Side-chain replacements in a minibinder against a DUF1795 protein

The target was a DUF1795 domain-containing protein from Enterobacterales: MMLKSAMKFTAVALLAAGLMACDDKPDTTPTPPPPASKPTVAANPSSVSPETQVVQGSQPVPVAPANGVDVSLLTGKIGFHLPAGFSDQTQQAGIANTEQSHTQLFIDSHSRQLAVTSEVVPPAGQVIDTSDAAFAGLSKGLLNGLSNQYQDIKKTDEKTLTLGGQRFRRMDTEQRVKGQPVLATTLFTVLDKKVVTLQVVTPVNNGEAHDTLMKSITDSIKVKG

The starting binder had 81 residues: GLIPIMIPDPEKLGFFVAFVYLPDPNGSETKEEILEDYDYMIEHAEELMEKFKKEGNEEAYKIVKALYDNAKRKKAELEAQ

Structure prediction before any mutation:
Amino acid sequence: MMLKSAMKFTAVALLAAGLMACDDKPDTTPTPPPPASKPTVAANPSSVSPETQVVQGSQPVPVAPANGVDVSLLTGKIGFHLPAGFSDQTQQAGIANTEQSHTQLFIDSHSRQLAVTSEVVPPAGQVIDTSDAAFAGLSKGLLNGLSNQYQDIKKTDEKTLTLGGQRFRRMDTEQRVKGQPVLATTLFTVLDKKVVTLQVVTPVNNGEAHDTLMKSITDSIKVKG
Amino acid sequence: GLIPIMIPDPEKLGFFVAFVYLPDPNGSETKEEILEDYDYMIEHAEELMEKFKKEGNEEAYKIVKALYDNAKRKKAELEAQ
């Protein structure tokens, strides 16, 4: 038997698999962001301490690099930078990529922000470009899919940008995930016949961090022409 | 907690939702709650795998199978603690 919250995940994700969409469990924000809450570490524990012993498992716990992460899309044709605090969680999450679909996941556990990138080859015979009409169609499809997954979704802005000489579309939304409000920005373009997207999600009580992160990302975007 | 992410569907111009698990920063979840999240991930992945198998969408099937295998492994590791 599923609880009330499961109802929203199940109904949308399963039935609309070709449509969309992201659905996020909101366990952010109101949980106090007291970074200092546990100096001693989760494992307080002894033996399973994260420093881990070793388990031999050689757990490659992703460590947030001191200078942030340089993210590569389209084999380096699009790059951007994530600031210190983010780490690549793609492998830990079990994400596998194929020749036609590539996804990366980055998380900053202190700010509770996440960034998901994707690259997808459209189905054969579909031509998608960066014209206003193509962007409008992609935005509409993304928003429709998100509306099937998120409670109370509201688009708060949408605009076309030129970043690194390349046209991108940006869509900002506010939605609830498990009752918790989040801000999301979806930035996308088409290059080399692929649709490339970046989605950043931030707890709503951290809205300045969302704006700061999006400015940092967009200022760092480089596109090889 | 469970985090839904959008993954591109290589055979359609679209995305499907998958779930990944990340611990709450405060450690506020009990072992039982975490196991329930893994059960949800596994069940969702099974439904997607069946769907993509029926559609002949082998690339999406492979992507979901990897998430499924990872969730089963993580669940088993947690149960052994």

The binder met the site mainly with two strands and its second helix. On the strands, Met6 and Phe15 lay against target Leu146 and Leu142, Pro8 against target Ser118 and Val120, and Val20 and Leu22 against target Ala93 and Ile107. The helix ran along the target loop bearing Gly94, Ile95 and Thr98. However plausible, the structures and binding effects described here were predictions, not measurements.

Each design was made from the current lead, initially the starting binder, and compared with it.

Design 1. Isoleucine in place of Asp24, with leucine in place of Lys74, was predicted to be harmless but no help. Loop position 24 had no stable partner before or after, and helix position 74 gave up only a glancing contact with target Gln92. Neither new hydrophobic group found a target surface to cover, and the current lead stayed.

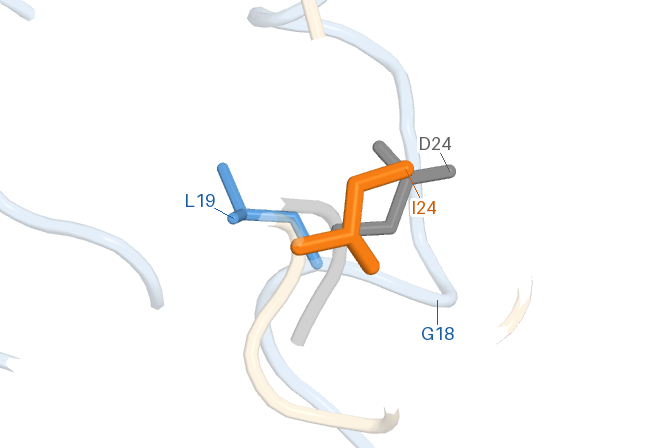
Isoleucine (orange) in place of Asp24 (gray), near target Gly18 and Leu19 (blue), with the old binder laid onto the new pose. These views use one predicted model apiece and draw its polar contacts as dashes; a bond that most other predictions lack is treated as absent in the text.

Design 2. Asparagine in place of Pro4 and valine in place of Asn70 left predicted binding about the same. Position 4 exchanged contact with target Cys22 for a hydrogen bond to target Tyr150, while position 70 remained on target Gly94. The new bond may only have repaid the cost of taking an amide out of water. Neither replacement was kept.

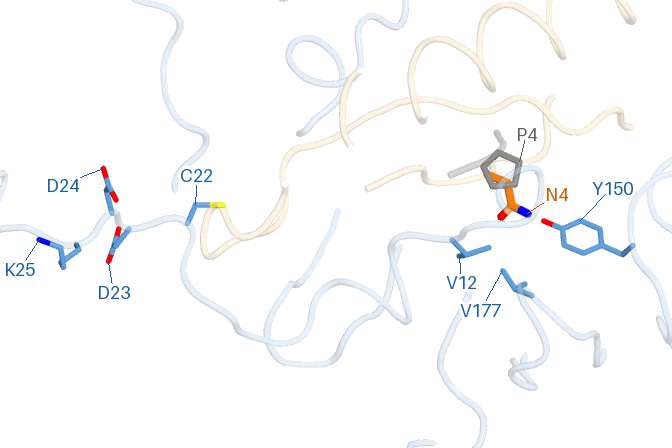
Asparagine in place of Pro4, with target Cys22, Tyr150 and Val177.

Design 3. With glutamine in place of Val17 and aspartate in place of Asn26, the design was predicted to bind much as before. Gln17 preserved the packing against target Gln149 and added a hydrogen bond to it, while position 26 lost a faint contact with target Pro32. Again an extra hydrogen bond came without a net gain, and the current lead stood.

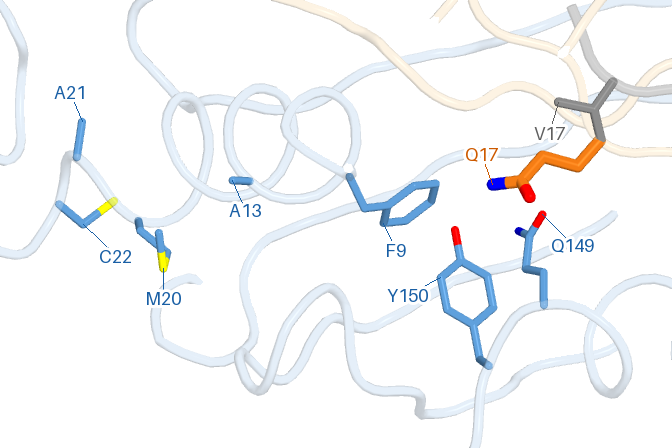
Glutamine in place of Val17, with target Gln149 and Tyr150.

Design 4. Tryptophan in place of Phe15 and proline in place of Asp37 were together predicted to be harmless, and were not adopted. The larger ring stayed on target Leu142 and also reached target Thr197, whereas proline removed a salt bridge to target Lys25. A gain and a loss may have cancelled, or both may have been small.

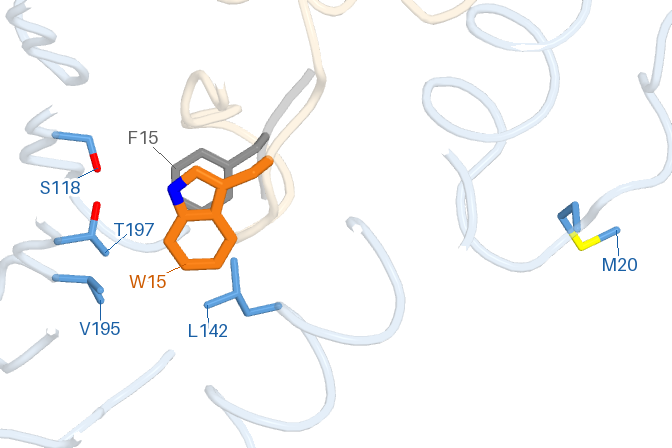
Tryptophan in place of Phe15, with target Leu142, Val195 and Thr197.

Design 5. Asparagine in place of Glu11, paired with proline in place of Val17, made no appreciable difference to predicted binding. Position 11 still grazed target Pro123, and the proline ring rested on target Gln149 as valine had. Although proline usually suits strands poorly, it was tolerated here. The current lead was unchanged.

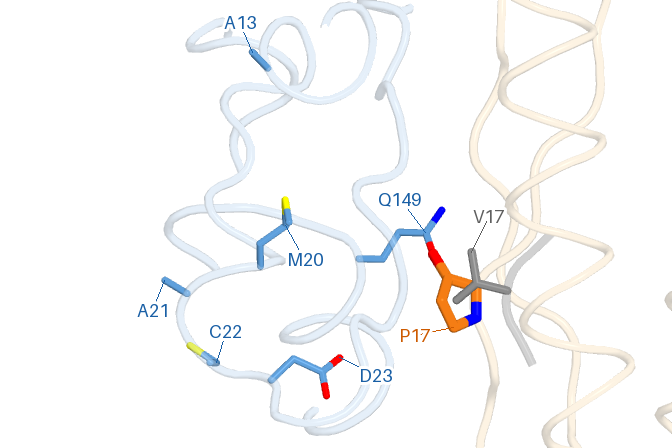
Proline in place of Val17, with target Cys22 and Gln149.

Design 6. A design with asparagine in place of Pro4 and leucine in place of Glu11 was predicted to bind far worse. Pro4 had lain on target Cys22 and Glu11 had brushed target Pro123, but the variant could not be placed reliably, so its contacts offered no explanation. Since Asn4 was tolerated in design 2, suspicion fell on Leu11 or on the combination.

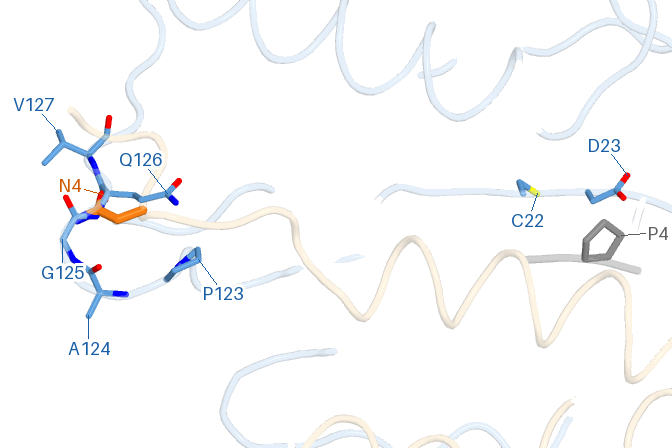
Asparagine in place of Pro4, laid onto the earlier pose, with target Cys22, Asp23 and Pro123.

Design 7. Glutamine in place of Pro25 and leucine in place of Tyr40 were predicted to be neutral. Loop position 25 moved from target Arg112 to target His110. In the first helix, Leu40 met target Met7, where tyrosine had lacked a lasting partner. This hydrophobic pairing brought no evident advantage, and both replacements were set aside.

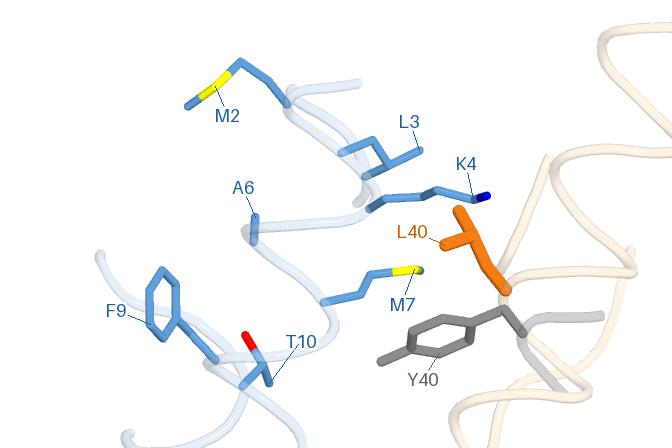
Leucine in place of Tyr40, with target Met7 and Phe9.

Design 8. Predicted binding held level with phenylalanine in place of Leu2 and tyrosine in place of Asn70. Position 2, previously free of the target, just reached its Lys178. Tyr70 retained target Gly94, covered target Ala93 and hydrogen-bonded to the backbone of target Gln92. There was apparently room for a ring here, but the current lead was not displaced.

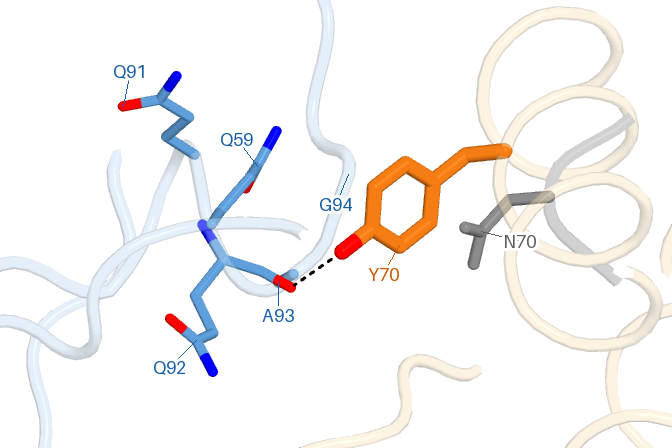
Tyrosine in place of Asn70, with target Gln92, Ala93 and Gly94.

Design 9. Phenylalanine in place of Pro4 and aspartate in place of Asn26 were predicted to be harmless, without improving on the current lead. Position 4 moved from target Cys22 to target Val177, a suitable nonpolar partner, and position 26 lost its light touch on target Pro32. As the binder shifted, its Ile5 and Leu22 gained contacts while its Leu13 left target Ile128, possibly an even trade.

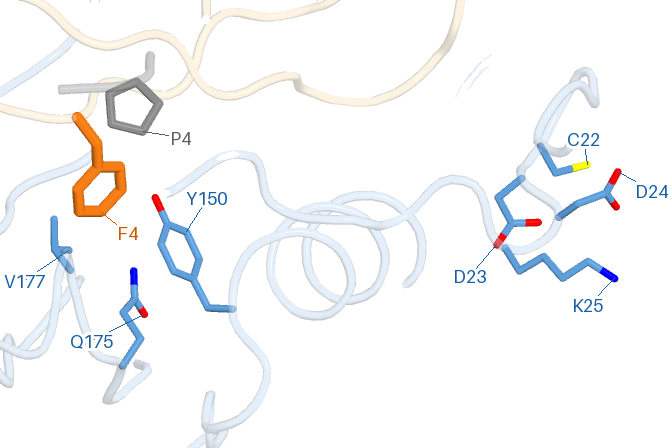
Phenylalanine in place of Pro4, with target Cys22, Tyr150 and Val177.

Design 10. Valine in place of Ile3, with methionine in place of Leu67, was predicted to be helpful. Val3 settled onto target Leu114, which isoleucine had only skimmed, and Met67 maintained the contact with target Ile95. Binder Val20 also gained target Leu105. A shorter strand residue and a more flexible helix residue may have let the hydrophobic surfaces fit more closely, though neither was tested alone. This design became the current lead.

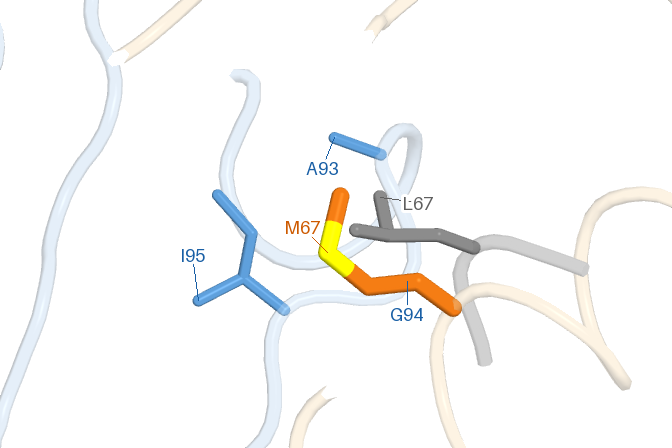
Methionine in place of Leu67, with target Ala93, Gly94 and Ile95.

Design 11. With leucine in place of Pro8 and asparagine in place of Asp9, the binder was predicted to bind far better. Leu8 lay on target Ser118 and Val120, as proline had, while position 9 lost its slight contact with that valine. Binder Pro10 gained target Val120 and binder Phe15 gained target Thr186, although binder Leu2 and Val3 left target Lys178 and Leu114. Leucine may have filled the space better, and it restored a backbone NH to the first strand; removing the neighbouring charge may also have mattered. Both replacements passed into the current lead.

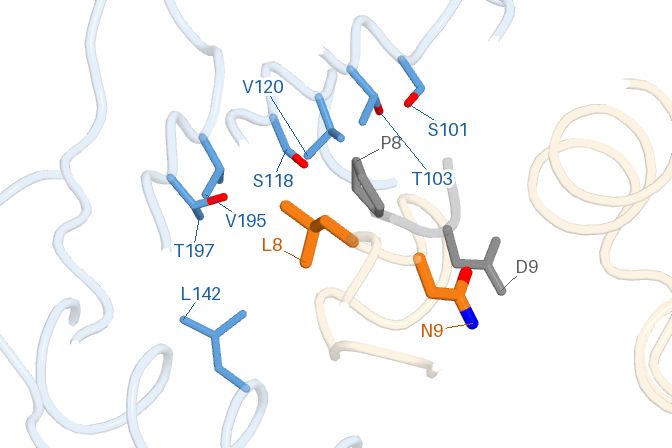
Leucine in place of Pro8 and asparagine in place of Asp9, with target Ser118, Val120 and Leu142.

Design 12. Alanine in place of Val20 and phenylalanine in place of Glu29 were predicted to be very harmful. Valine had spanned target Ala93 and Leu105, but alanine reached only Ala93, probably leaving a gap in the hydrophobic packing. Loop position 29 had no regular partner in either form, although an effect on the binder itself could not be excluded.

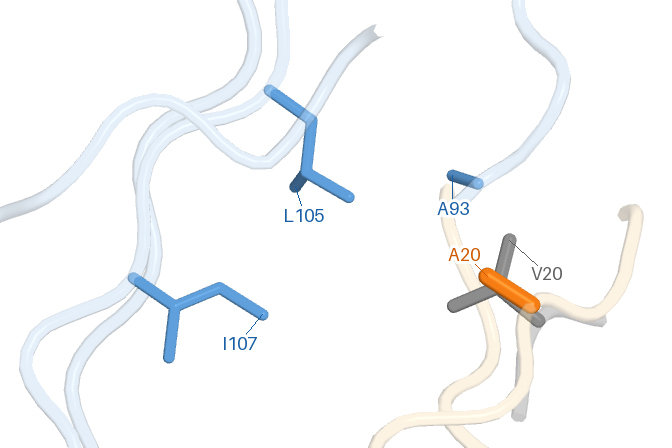
Alanine in place of Val20, with target Ala93, Leu105 and Ile107.

Design 13. The design carrying alanine in place of Glu29 and leucine in place of Gln81 was predicted to bind worse. Neither the loop position nor the chain end held on to the target before or after, so the contacts did not explain the loss.

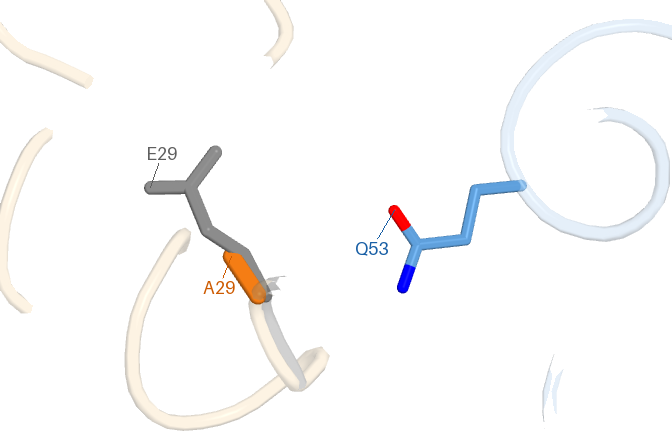
Alanine in place of Glu29, with target Gln53 and the old binder laid onto the new pose.

Design 14. Leucine in place of Ile5 and asparagine in place of Pro23 gave a design predicted to bind much worse. Ile5 had rested on target Leu105 and Val116, and Pro23 had lightly touched target Val61 and Arg112. No dependable arrangement emerged for the variant. Losing a strand-favoring, beta-branched residue or a loop-stiffening proline could have been responsible, but the two could not be separated.

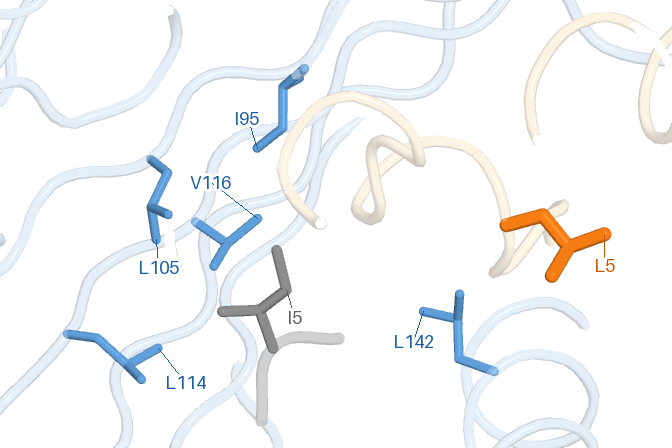
Leucine in place of Ile5, laid onto the earlier pose, with target Leu105, Leu114 and Val116.

Design 15. Glutamine in place of Leu13, together with histidine in place of Tyr40, was predicted to be harmful. Position 13 left target Pro122 and Pro123 for target Gly141, and position 40 lost its packing against target Lys178. A polar amide probably suited the proline rings less well than leucine, though the smaller ring at position 40 may have shared the blame.

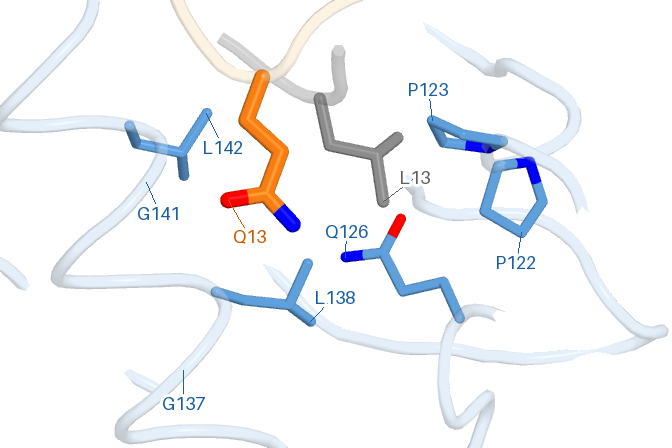
Glutamine in place of Leu13, with target Pro122, Pro123 and Gly141.

Design 16. Much worse binding was predicted for arginine in place of Glu29 and glutamine in place of Ala66. Position 29 again found no lasting partner. In the second helix, Ala66 had grazed target Gly94 and Ala96, whereas glutamine lay against Ala96. Crowding of that target loop or the charge reversal might have hurt, but the contacts gave no clear cause.

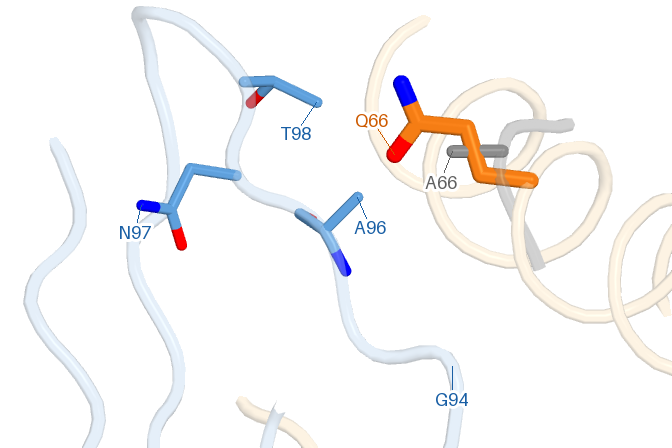
Glutamine in place of Ala66, with target Gly94, Ala96 and Thr98.

Design 17. Tyrosine in place of both Leu13 and Glu59 was predicted to be strongly harmful. Tyr13 left target Pro122 and Pro123, hydrogen-bonding to target Gln126 and lying against target Ile128 and Leu138. Tyr59 kept target Gln100 but lost the hydrogen bond to target Thr98. Binder Lys62 and Met67 also parted from target Thr98 and Ile95, suggesting that one or both rings had loosened the second helix from the site.

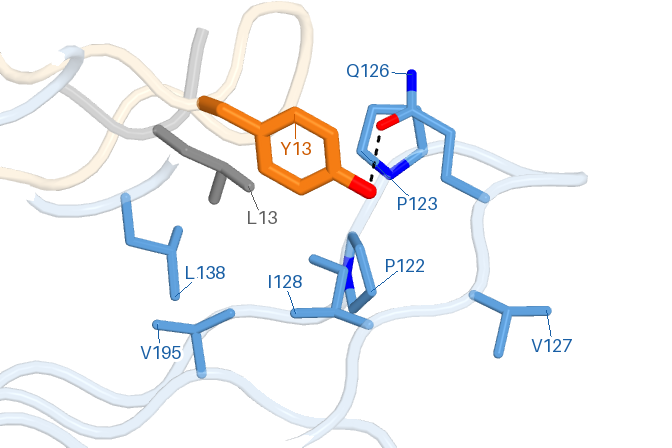
Tyrosine in place of Leu13, with target Pro122, Pro123, Gln126, Ile128 and Leu138.

Design 18. With proline in place of both Leu8 and Val17, the design was predicted to bind far worse. Pro8 still met target Ser118 and Val120. Pro17 stayed on target Gln149 but lost the backbone hydrogen bond to it and the contact with target Tyr150. Binder Ile5, Pro10 and Phe15 also lost contacts, despite gains elsewhere. Proline lacks a backbone NH and may have distorted both strands. Since Pro17 was tolerated in design 5, the loss could have reflected the reversal at position 8, a greater role for Val17 in the current lead, or both.

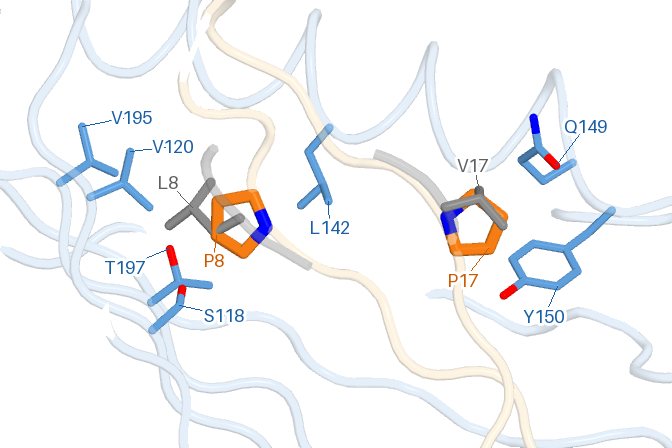
Proline in place of Leu8 and Val17, with target Ser118, Val120, Gln149 and Tyr150.

The best overall was design 11, which carried valine in place of Ile3, leucine in place of Pro8, asparagine in place of Asp9 and methionine in place of Leu67. It was predicted to bind far better than the starting binder, through a confidently modelled interface. Its sequence was: GLVPIMILNPEKLGFFVAFVYLPDPNGSETKEEILEDYDYMIEHAEELMEKFKKEGNEEAYKIVKAMYDNAKRKKAELEAQ

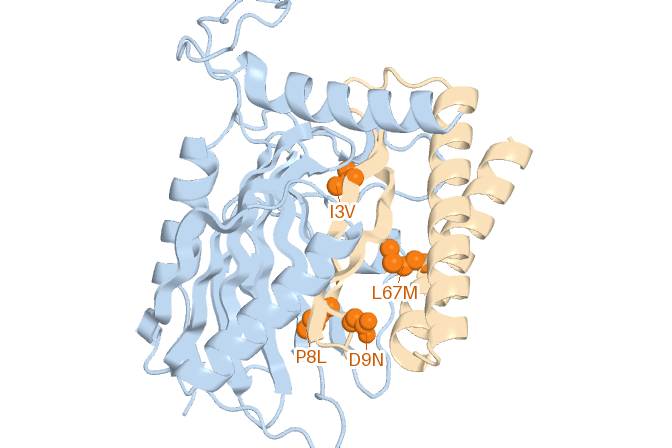
The final complex, with the target pale blue, the binder pale orange and the side chains that differ from the start as orange spheres.

Against this target, the predictions favored a binder with a largely hydrophobic pair of strands. On the first, Ile5 covered target Leu105 and Val116, Met6 met target Leu146 and Tyr150, and Leu8, introduced with an uncharged Asn9, lay on target Ser118 and Val120. On the second, they favored an aliphatic Leu13 against target Pro122 and Pro123, an aromatic residue at 15 against target Leu142, Val17 with its backbone bonded to target Gln149, and enough bulk at 20 to reach target Leu105. The second helix added a flexible, nonpolar Met67 on target Ile95, with hydrogen bonds from Glu59 to target Thr98 and from Asn70 and Lys74 to the backbone of target Gln92.

Because replacements came in pairs, the warnings were less certain for any single position. The predictions disfavored prolines at binder positions 8 and 17 together, glutamine or tyrosine at 13, a smaller residue at 20, and designs that disturbed Ile5 and Pro23, Glu29, Glu59 or Ala66. An added hydrogen bond or peripheral hydrophobic contact was no assurance of better predicted binding.